Researcher: The target is a bacterial 7,8-dihydroneopterin aldolase: MADDIIRIRNMRFYAYHGLFPEENTLGQQFEVDVEILGAFEGWAEHGENPDFTKVEGAVNYPEVYDLVNGIVTGERFGLVESLADRLITSIQDTFGVNRLIVRVRKPNPPVPAQFDGIEVEVSRGLD

The starting binder is a nanobody, numbered sequentially like the target: QVQLVESGGGLVQPRGSLRLSCAASGFTDGILRISWYRQAPGKEREMVSTIYINAGVTNYSDSVKGRFTISRDNAKNTVYLHMNSLKPEDTAVYYCNARRKRDEPWGQGTQVTVSS

Folding the sequences together gives this model.
């Protein structure tokens, strides 16, 4: 069964997560994706001025961004996996969405390595 | 239905503090978040702070970060906005707003005035 998806792509934040002292004092850029799976067949019938609160399964993406921002910039975690877990759990609990993916990236971690950074992907409700 | 009643506004000197309260009454199940907005004369209403009820996540506009704190009393269906280091630019009518699945009620507002 194919799933339709809404993606909030590459939300960027400056934050202080990490186990290295340099990460906690200097900070770095973090990138976040959120994908929420759904089914949008027939939604053209909602027309020009739907009552958003009555569209079953509709996602208020500005509020998703706001929640993500509050966590990423207002809380601190040592592990990126913990940040990803906090994000996906909070989105699920706040918006009542059942099937979603969250990705968190450190594109330039302060390590002597030549790669495009690290990415953690977590998911809920995908079989 | 839900009714929101703000209180705690008033006149305060610069660098002073106030605590605003937003008391929710009626059928309060299903509130996703409570936000404070403000509107100064001749300006658009702007978001000040938000608390997401289930996750406990808080967010603030850049103009109030570090000075204002939003919190919730779990037992009383009341959200507070603790305002510190107040500036004349903070003068406005402050409104409480709730997001629910089927509606987005507003309070009537409370005036905060920071005199020079």
């Amino acid at each position: 069964m194919a799933d339709d998806i809404i993606r909030i792509r590459n939300m960027r934040f400056y934050a202080y997560h990490g186990l290295f002292p340099e990460e906690n004092t200097l900070g770095q850029q973090f990138e976040v994706d959120v994908e929420i799976l759904g089914a949008f067949e027939g939604w053209a019938e909602h027309g020009e001025n739907p009552d958003f609160t009555k569209v079953e399964g509709a996602v208020n993406y500005p509020e998703v961004y706001d929640l993500v921002n509050g966590i990423v910039t207002g809380e601190r975690f040592g592990l990126v996996e913990s940040l990803a877990d906090r994000l996906i759990t909070s989105i699920q609990d706040t918006f009542g969405v059942n099937r979603l993916i969250v990705r968190v990236r450190k594109p330039n971690p302060p390590v002597p390595a030549q790669f495009d950074g690290i990415e953690v992907e977590v998911s809920r409700g995908l079989d | 239905q839900v009714q929101l009643v703000e209180s705690g506004g008033g006149l305060v000197q610069p660098r002073g503090s106030l605590r605003l309260s937003c008391a929710a009454s009626g059928f309060t199940d299903g509130i996703l978040r409570i936000s404070w907005y403000r509107q100064a004369p001749g300006k658009e209403r702007e978001m000040v702070s938000t608390i997401y009820i289930n996750a406990g996540v808080t967010n603030y506009s850049d103009s109030v970060k570090g000075r204002f704190t939003i919190s919730r009393d779990n037992a009383k269906n009341t959200v507070y906005l603790h305002m510190n280091s107040l500036k004349p630019e903070d003068t406005a009518v402050y409104y409480c707003n709730a997001r629910r699945k089927r509606d987005e009620p507003w309070g009537q507002g409370t005036q905060v005035t920071v005199s020079s």

How does it sit?

Modeller: The structures and binding effects are all computed, not measured, and may be mistaken. The binder's CDR2 loop lies against target helices, with Tyr52 and Asn59 hydrogen-bonding to the target's Asp66. Binder residues Arg33 in CDR1 and Arg99 in CDR3 form salt bridges with the target's Glu63. Each candidate is compared with the parent, the best design so far.

Researcher: How does mutating the binder's tyrosine 52 to threonine and arginine 99 to glutamate alter recognition?

Modeller: Predicted recognition worsens sharply, and no reliable pose emerges. Threonine lacks the ring that packs against the target's Asp66, Leu67 and Thr94, while glutamate puts negative charge where arginine pairs with Glu63. Either could be responsible.

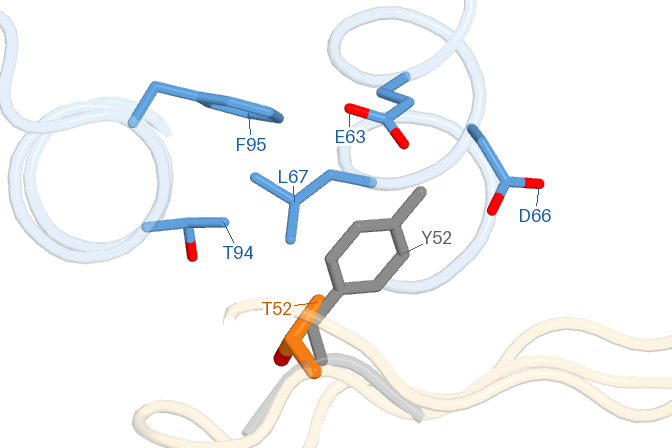
Tyrosine 52 to threonine, laid onto the parent's pose near Asp66 and Leu67, with the old side chain gray, the new orange and target residues blue. Throughout, dashed lines are the polar contacts of just the one model drawn; only those that persist from model to model count as bonds in the text.

Researcher: Does tyrosine 52 to leucine with asparagine 59 to tryptophan strengthen binding?

Modeller: No, predicted binding gets weaker, and the placement is uncertain. Leucine cannot make tyrosine's hydrogen bond, and bulky tryptophan replaces an amide bonded to the target's Asp66 and Asn69. Both changes may disturb the network around Asp66.

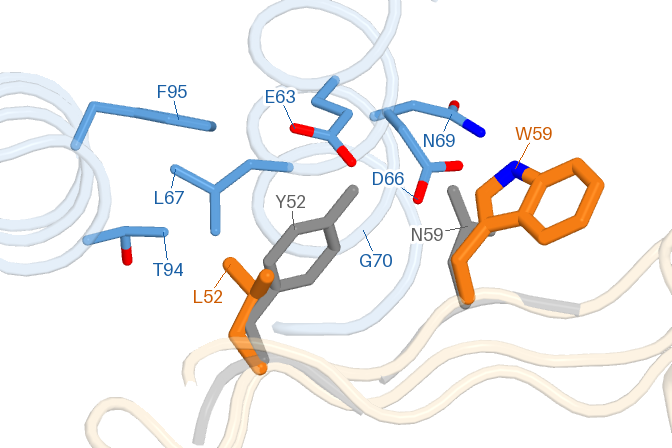
Tyrosine 52 to leucine and asparagine 59 to tryptophan, overlaid on the parent's pose near Asp66, Leu67 and Asn69.

Researcher: What do arginine 33 to glutamine and aspartate 103 to asparagine do to affinity?

Modeller: They greatly reduce predicted affinity, leaving no dependable pose. Asp103, in CDR3, only grazes the target's Thr53, so I suspect the loss of Arg33's salt bridge to Glu63, though the pair is not separated.

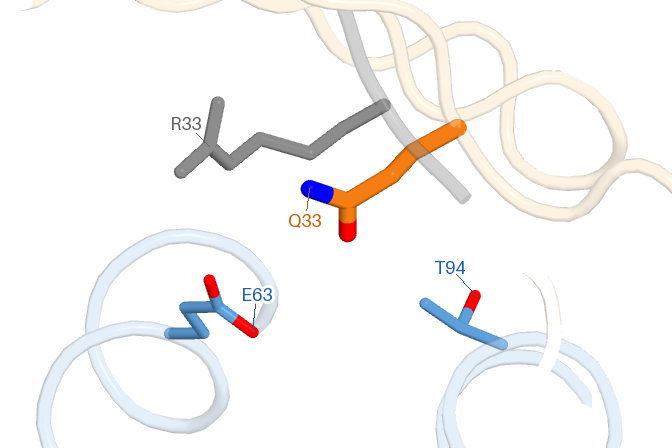
Arginine 33 to glutamine, with the target's Glu63 and Thr94.

Researcher: Is tyrosine 52 to glutamate a help, a hindrance or neither?

Modeller: A major hindrance, as modelled, with no convincing docked arrangement. An acid beside the target's Asp66 probably repels it, and offers Leu67 little nonpolar surface.

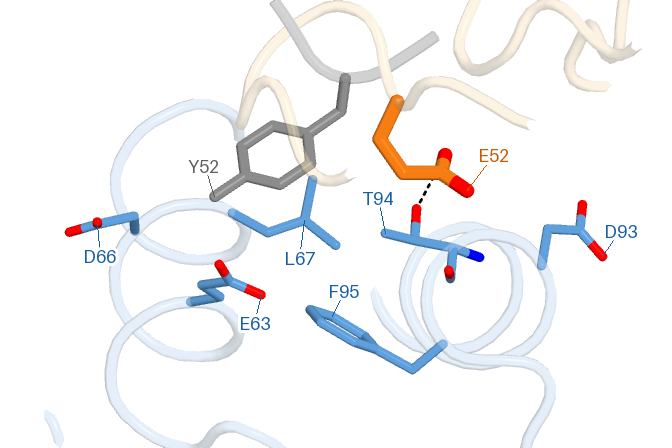
Tyrosine 52 to glutamate among the target's Glu63, Asp66 and Leu67.

Researcher: Do valine 57 to serine and asparagine 59 to glycine push affinity up or down?

Modeller: Far down, the prediction says, and the binder finds no clear position. The parent's Val57, in CDR2, rests on the target's Leu67, Gly70 and Ile71, a nonpolar patch that serine should suit poorly. Glycine also removes Asn59's hydrogen-bonding side chain, so the blame may be shared.

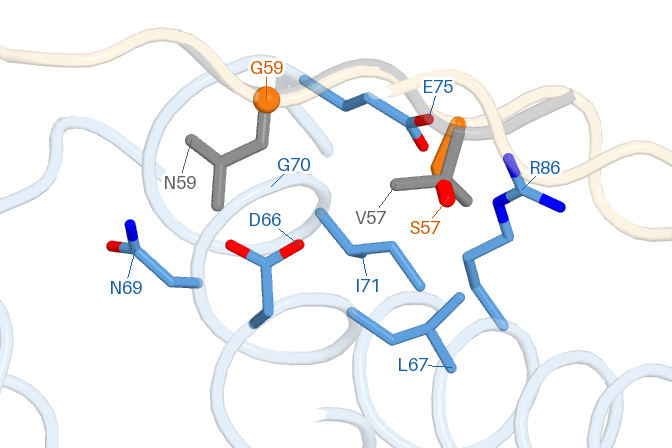
Valine 57 to serine and asparagine 59 to glycine, overlaid on the parent's pose near Asp66, Leu67 and Ile71.

Researcher: After threonine 50 to arginine, does binding go down?

Modeller: Yes, predicted binding falls, and the pose becomes doubtful. Thr50, in CDR2, just brushes the target's Asp66. Positive charge looks attractive there, but arginine may be too long for the space.

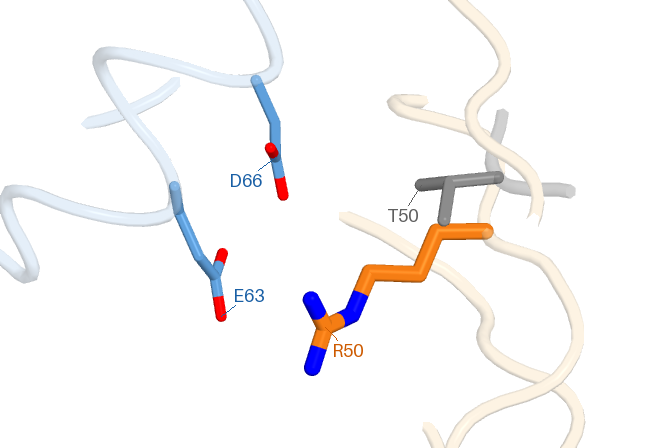
Threonine 50 to arginine beside the target's Glu63 and Asp66.

Researcher: How do tyrosine 52 to leucine and arginine 102 to histidine alter recognition?

Modeller: Predicted recognition is much worse, without a trustworthy pose. Leucine again gives up the ring and hydroxyl. Arg102, in CDR3, bonds to the target's Thr53 through its backbone, which histidine could also do, so suspicion leans toward position 52.

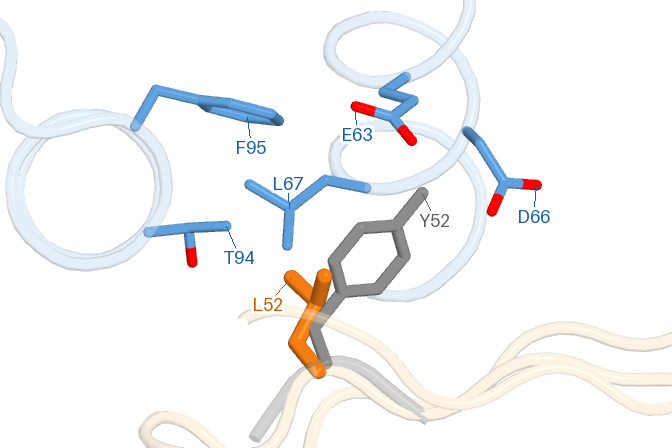
Tyrosine 52 to leucine, overlaid on the parent's pose near Asp66, Leu67 and Thr94.

Researcher: Does tyrosine 52 to asparagine strengthen binding?

Modeller: No, it is expected to be far weaker, and the complex is poorly defined. Asparagine can donate hydrogen bonds, but is probably too short to reach the target's Asp66 while covering Leu67.

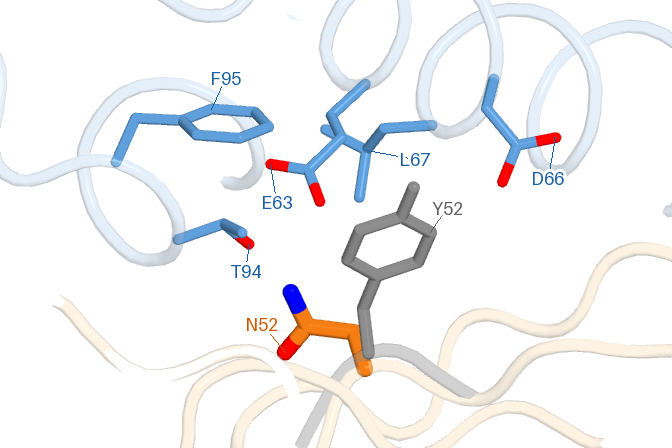
Tyrosine 52 to asparagine, overlaid on the parent's pose near Asp66 and Leu67.

Researcher: What does tyrosine 52 to arginine do to affinity?

Modeller: It cuts predicted affinity steeply, with no settled pose. Arginine has the reach and a charge that complements the target's Asp66, so the ring's rigid shape and packing seem to matter too.

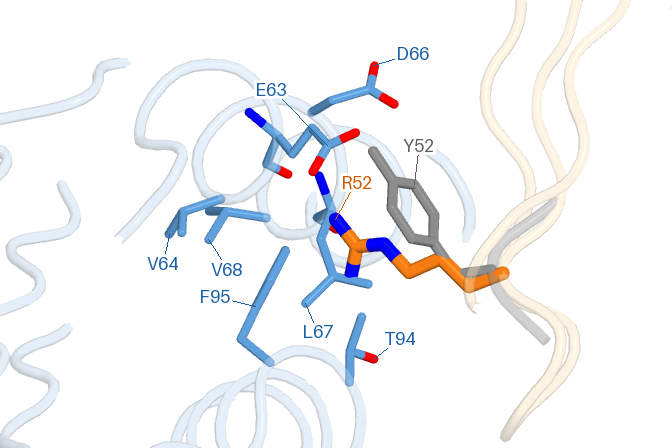
Tyrosine 52 to arginine, overlaid on the parent's pose near Glu63, Asp66 and Leu67.

Researcher: What is your verdict on glycine 56 to glutamine with aspartate 103 to glutamine?

Modeller: A predicted help, and this candidate becomes the parent. Position 56, in CDR2, goes from no stable contact to skimming the target's Arg86, while position 103 leaves Thr53. The binder's Arg102 now packs against Thr53, and Tyr52 loses touch with Thr94. These shifts explain little, although shedding negative charge may suit this acidic target.

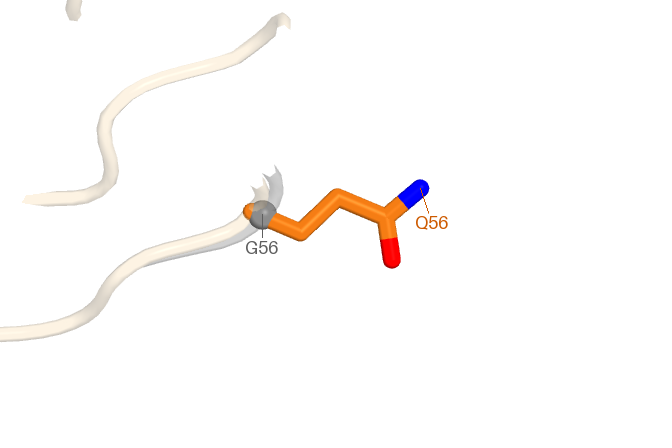
Glycine 56 to glutamine, with no target residue near enough to draw.

Researcher: Do asparagine 54 to aspartate and lysine 101 to arginine push affinity up or down?

Modeller: Well down in the prediction, with no credible placement. Asn54, in CDR2, hydrogen-bonds to the backbone of the target's Asp93, and aspartate would swap its donor group for a like charge. That seems more disruptive than changing CDR3's Lys101, which rests on Thr53, but neither is tested alone.

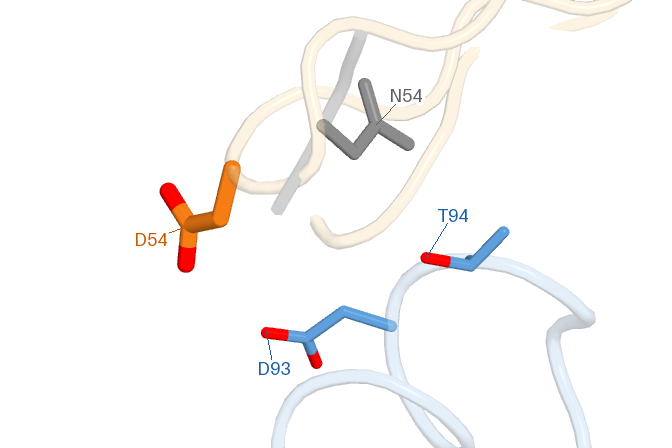
Asparagine 54 to aspartate beside the target's Asp93 and Thr94.

Researcher: After alanine 55 to asparagine and arginine 102 to valine, does binding go down?

Modeller: Yes, modelled binding drops heavily, and the pose is unresolved. Ala55, in CDR2, sits against the target's Ser90 with its backbone bonded to Arg86, so asparagine may crowd it. Valine forfeits the salt bridge Arg102 makes in this parent with the target's Asp51, though it also removes a like charge near Lys54. Either mutation might be the cause.

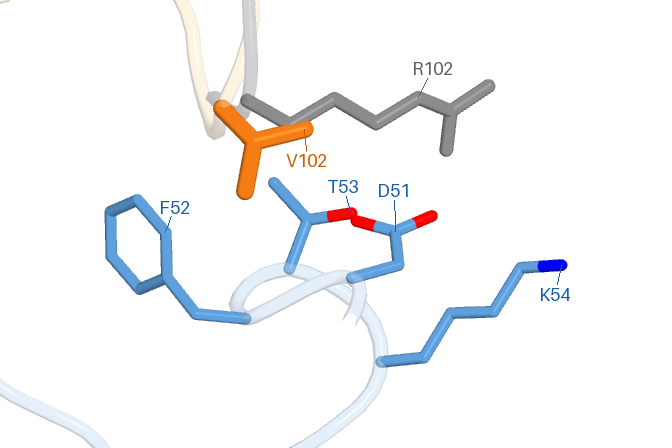
Arginine 102 to valine, overlaid on the parent's pose near Asp51, Thr53 and Lys54.

Researcher: How do tyrosine 52 to tryptophan and asparagine 59 to alanine alter recognition?

Modeller: Predicted recognition worsens. Tryptophan keeps the packing on the target's Asp66 and Leu67, and alanine only glances off Gly70. Both positions lose their hydrogen bonds to Asp66, suggesting that packing alone falls short.

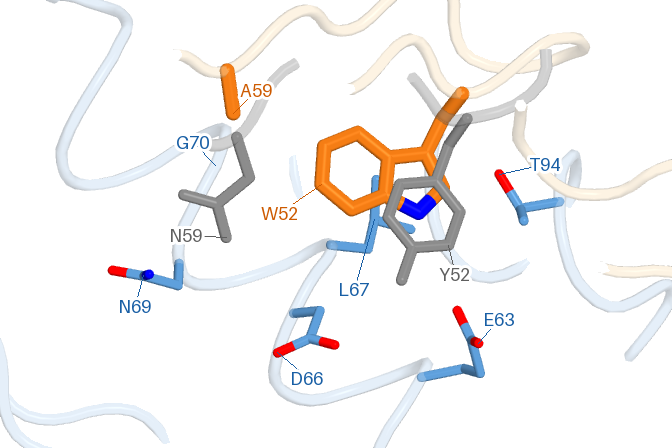
Tyrosine 52 to tryptophan and asparagine 59 to alanine, with the target's Asp66, Leu67 and Gly70.

Researcher: Does leucine 32 to isoleucine with asparagine 59 to arginine strengthen binding?

Modeller: Yes, predicted binding strengthens, and both mutations carry forward. Arg59 replaces asparagine's hydrogen bonds to the target's Asp66 with a salt bridge, and lies along Asp66, Asn69 and Gly70. Ile32, in CDR1, keeps contact with the target's Phe95 but loses Thr94. Arginine is the likelier contributor, though that is an inference.

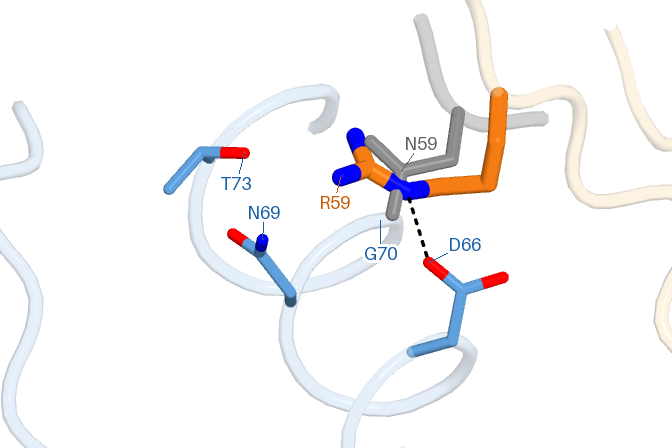
Asparagine 59 to arginine, with the target's Asp66, Asn69 and Gly70.

Researcher: What do isoleucine 32 to leucine and tyrosine 52 to leucine do to affinity?

Modeller: They reduce predicted affinity severely, and no firm pose remains. Leu32 reaches the target's Phe95 in earlier parents, so losing tyrosine's hold on Asp66 and Leu67 is the probable cause, even with Arg59 present.

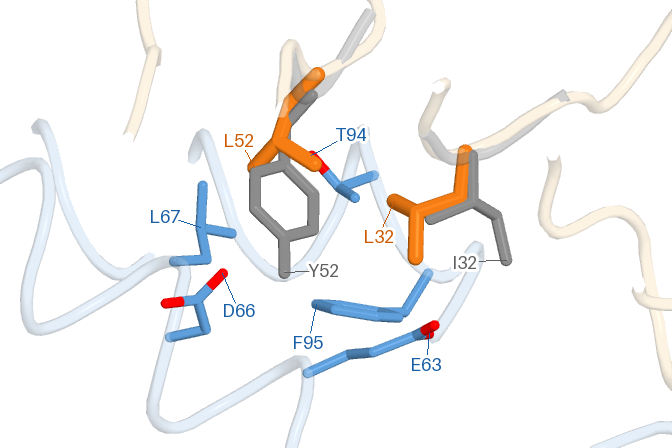
Tyrosine 52 to leucine and isoleucine 32 to leucine, overlaid on the parent's pose near Asp66, Leu67 and Phe95.

Researcher: Is arginine 102 to asparagine a help, a hindrance or neither?

Modeller: A help, by prediction, and it is kept. In this parent, Arg102 touches the target's Phe52 and Ala58 and bonds to Ala58's backbone. Asparagine retains only the Phe52 contact, so the contacts do not explain the gain. Arginine's partners shift between parents, perhaps marking a loose attachment.

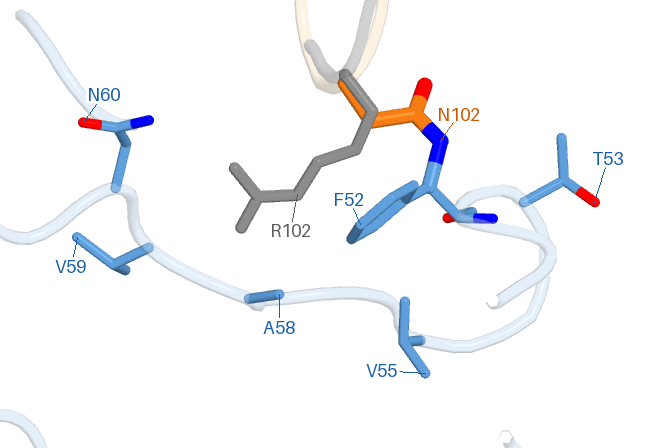
Arginine 102 to asparagine near the target's Phe52, Thr53 and Ala58.

Researcher: Which design comes out best overall?

Modeller: That one, with Ile32, Gln56, Arg59, Asn102 and Gln103. It is predicted to bind far better than the starting design, with moderate confidence in the interface: QVQLVESGGGLVQPRGSLRLSCAASGFTDGIIRISWYRQAPGKEREMVSTIYINAQVTRYSDSVKGRFTISRDNAKNTVYLHMNSLKPEDTAVYYCNARRKNQEPWGQGTQVTVSS

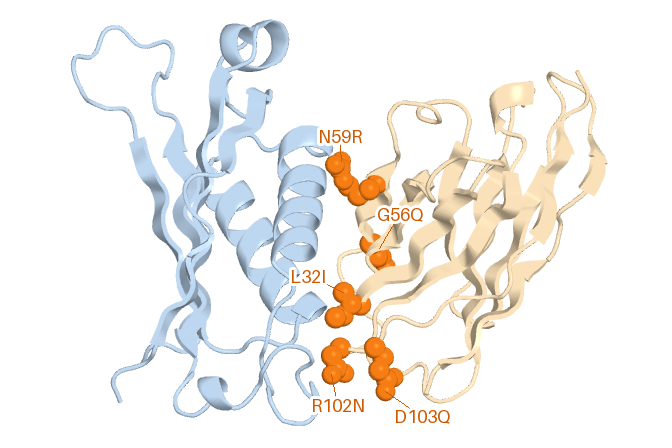
The final complex, with the target pale blue, the binder pale orange and the changed side chains as orange spheres.

Researcher: What does this target want from a binder?

Modeller: The predictions favor tyrosine at binder position 52, combining a hydrogen bond to the target's Asp66 with packing on Leu67. They favor arginines at 33 and 99 facing Glu63, and at 59 facing Asp66. Around these sit nonpolar Val57 on Leu67, Gly70 and Ile71, nonpolar Ile32 on Phe95, small Ala55 against Ser90, and Asn54 bonding to Asp93's backbone. Those preferences are less certain than the tyrosine, because they come from paired mutations. At 102, asparagine is preferred to arginine.

The predictions argue against replacing Tyr52, putting acids opposite the target's acids, or adding arginine at 50. Positive charge seems useful only where the side chain also fits.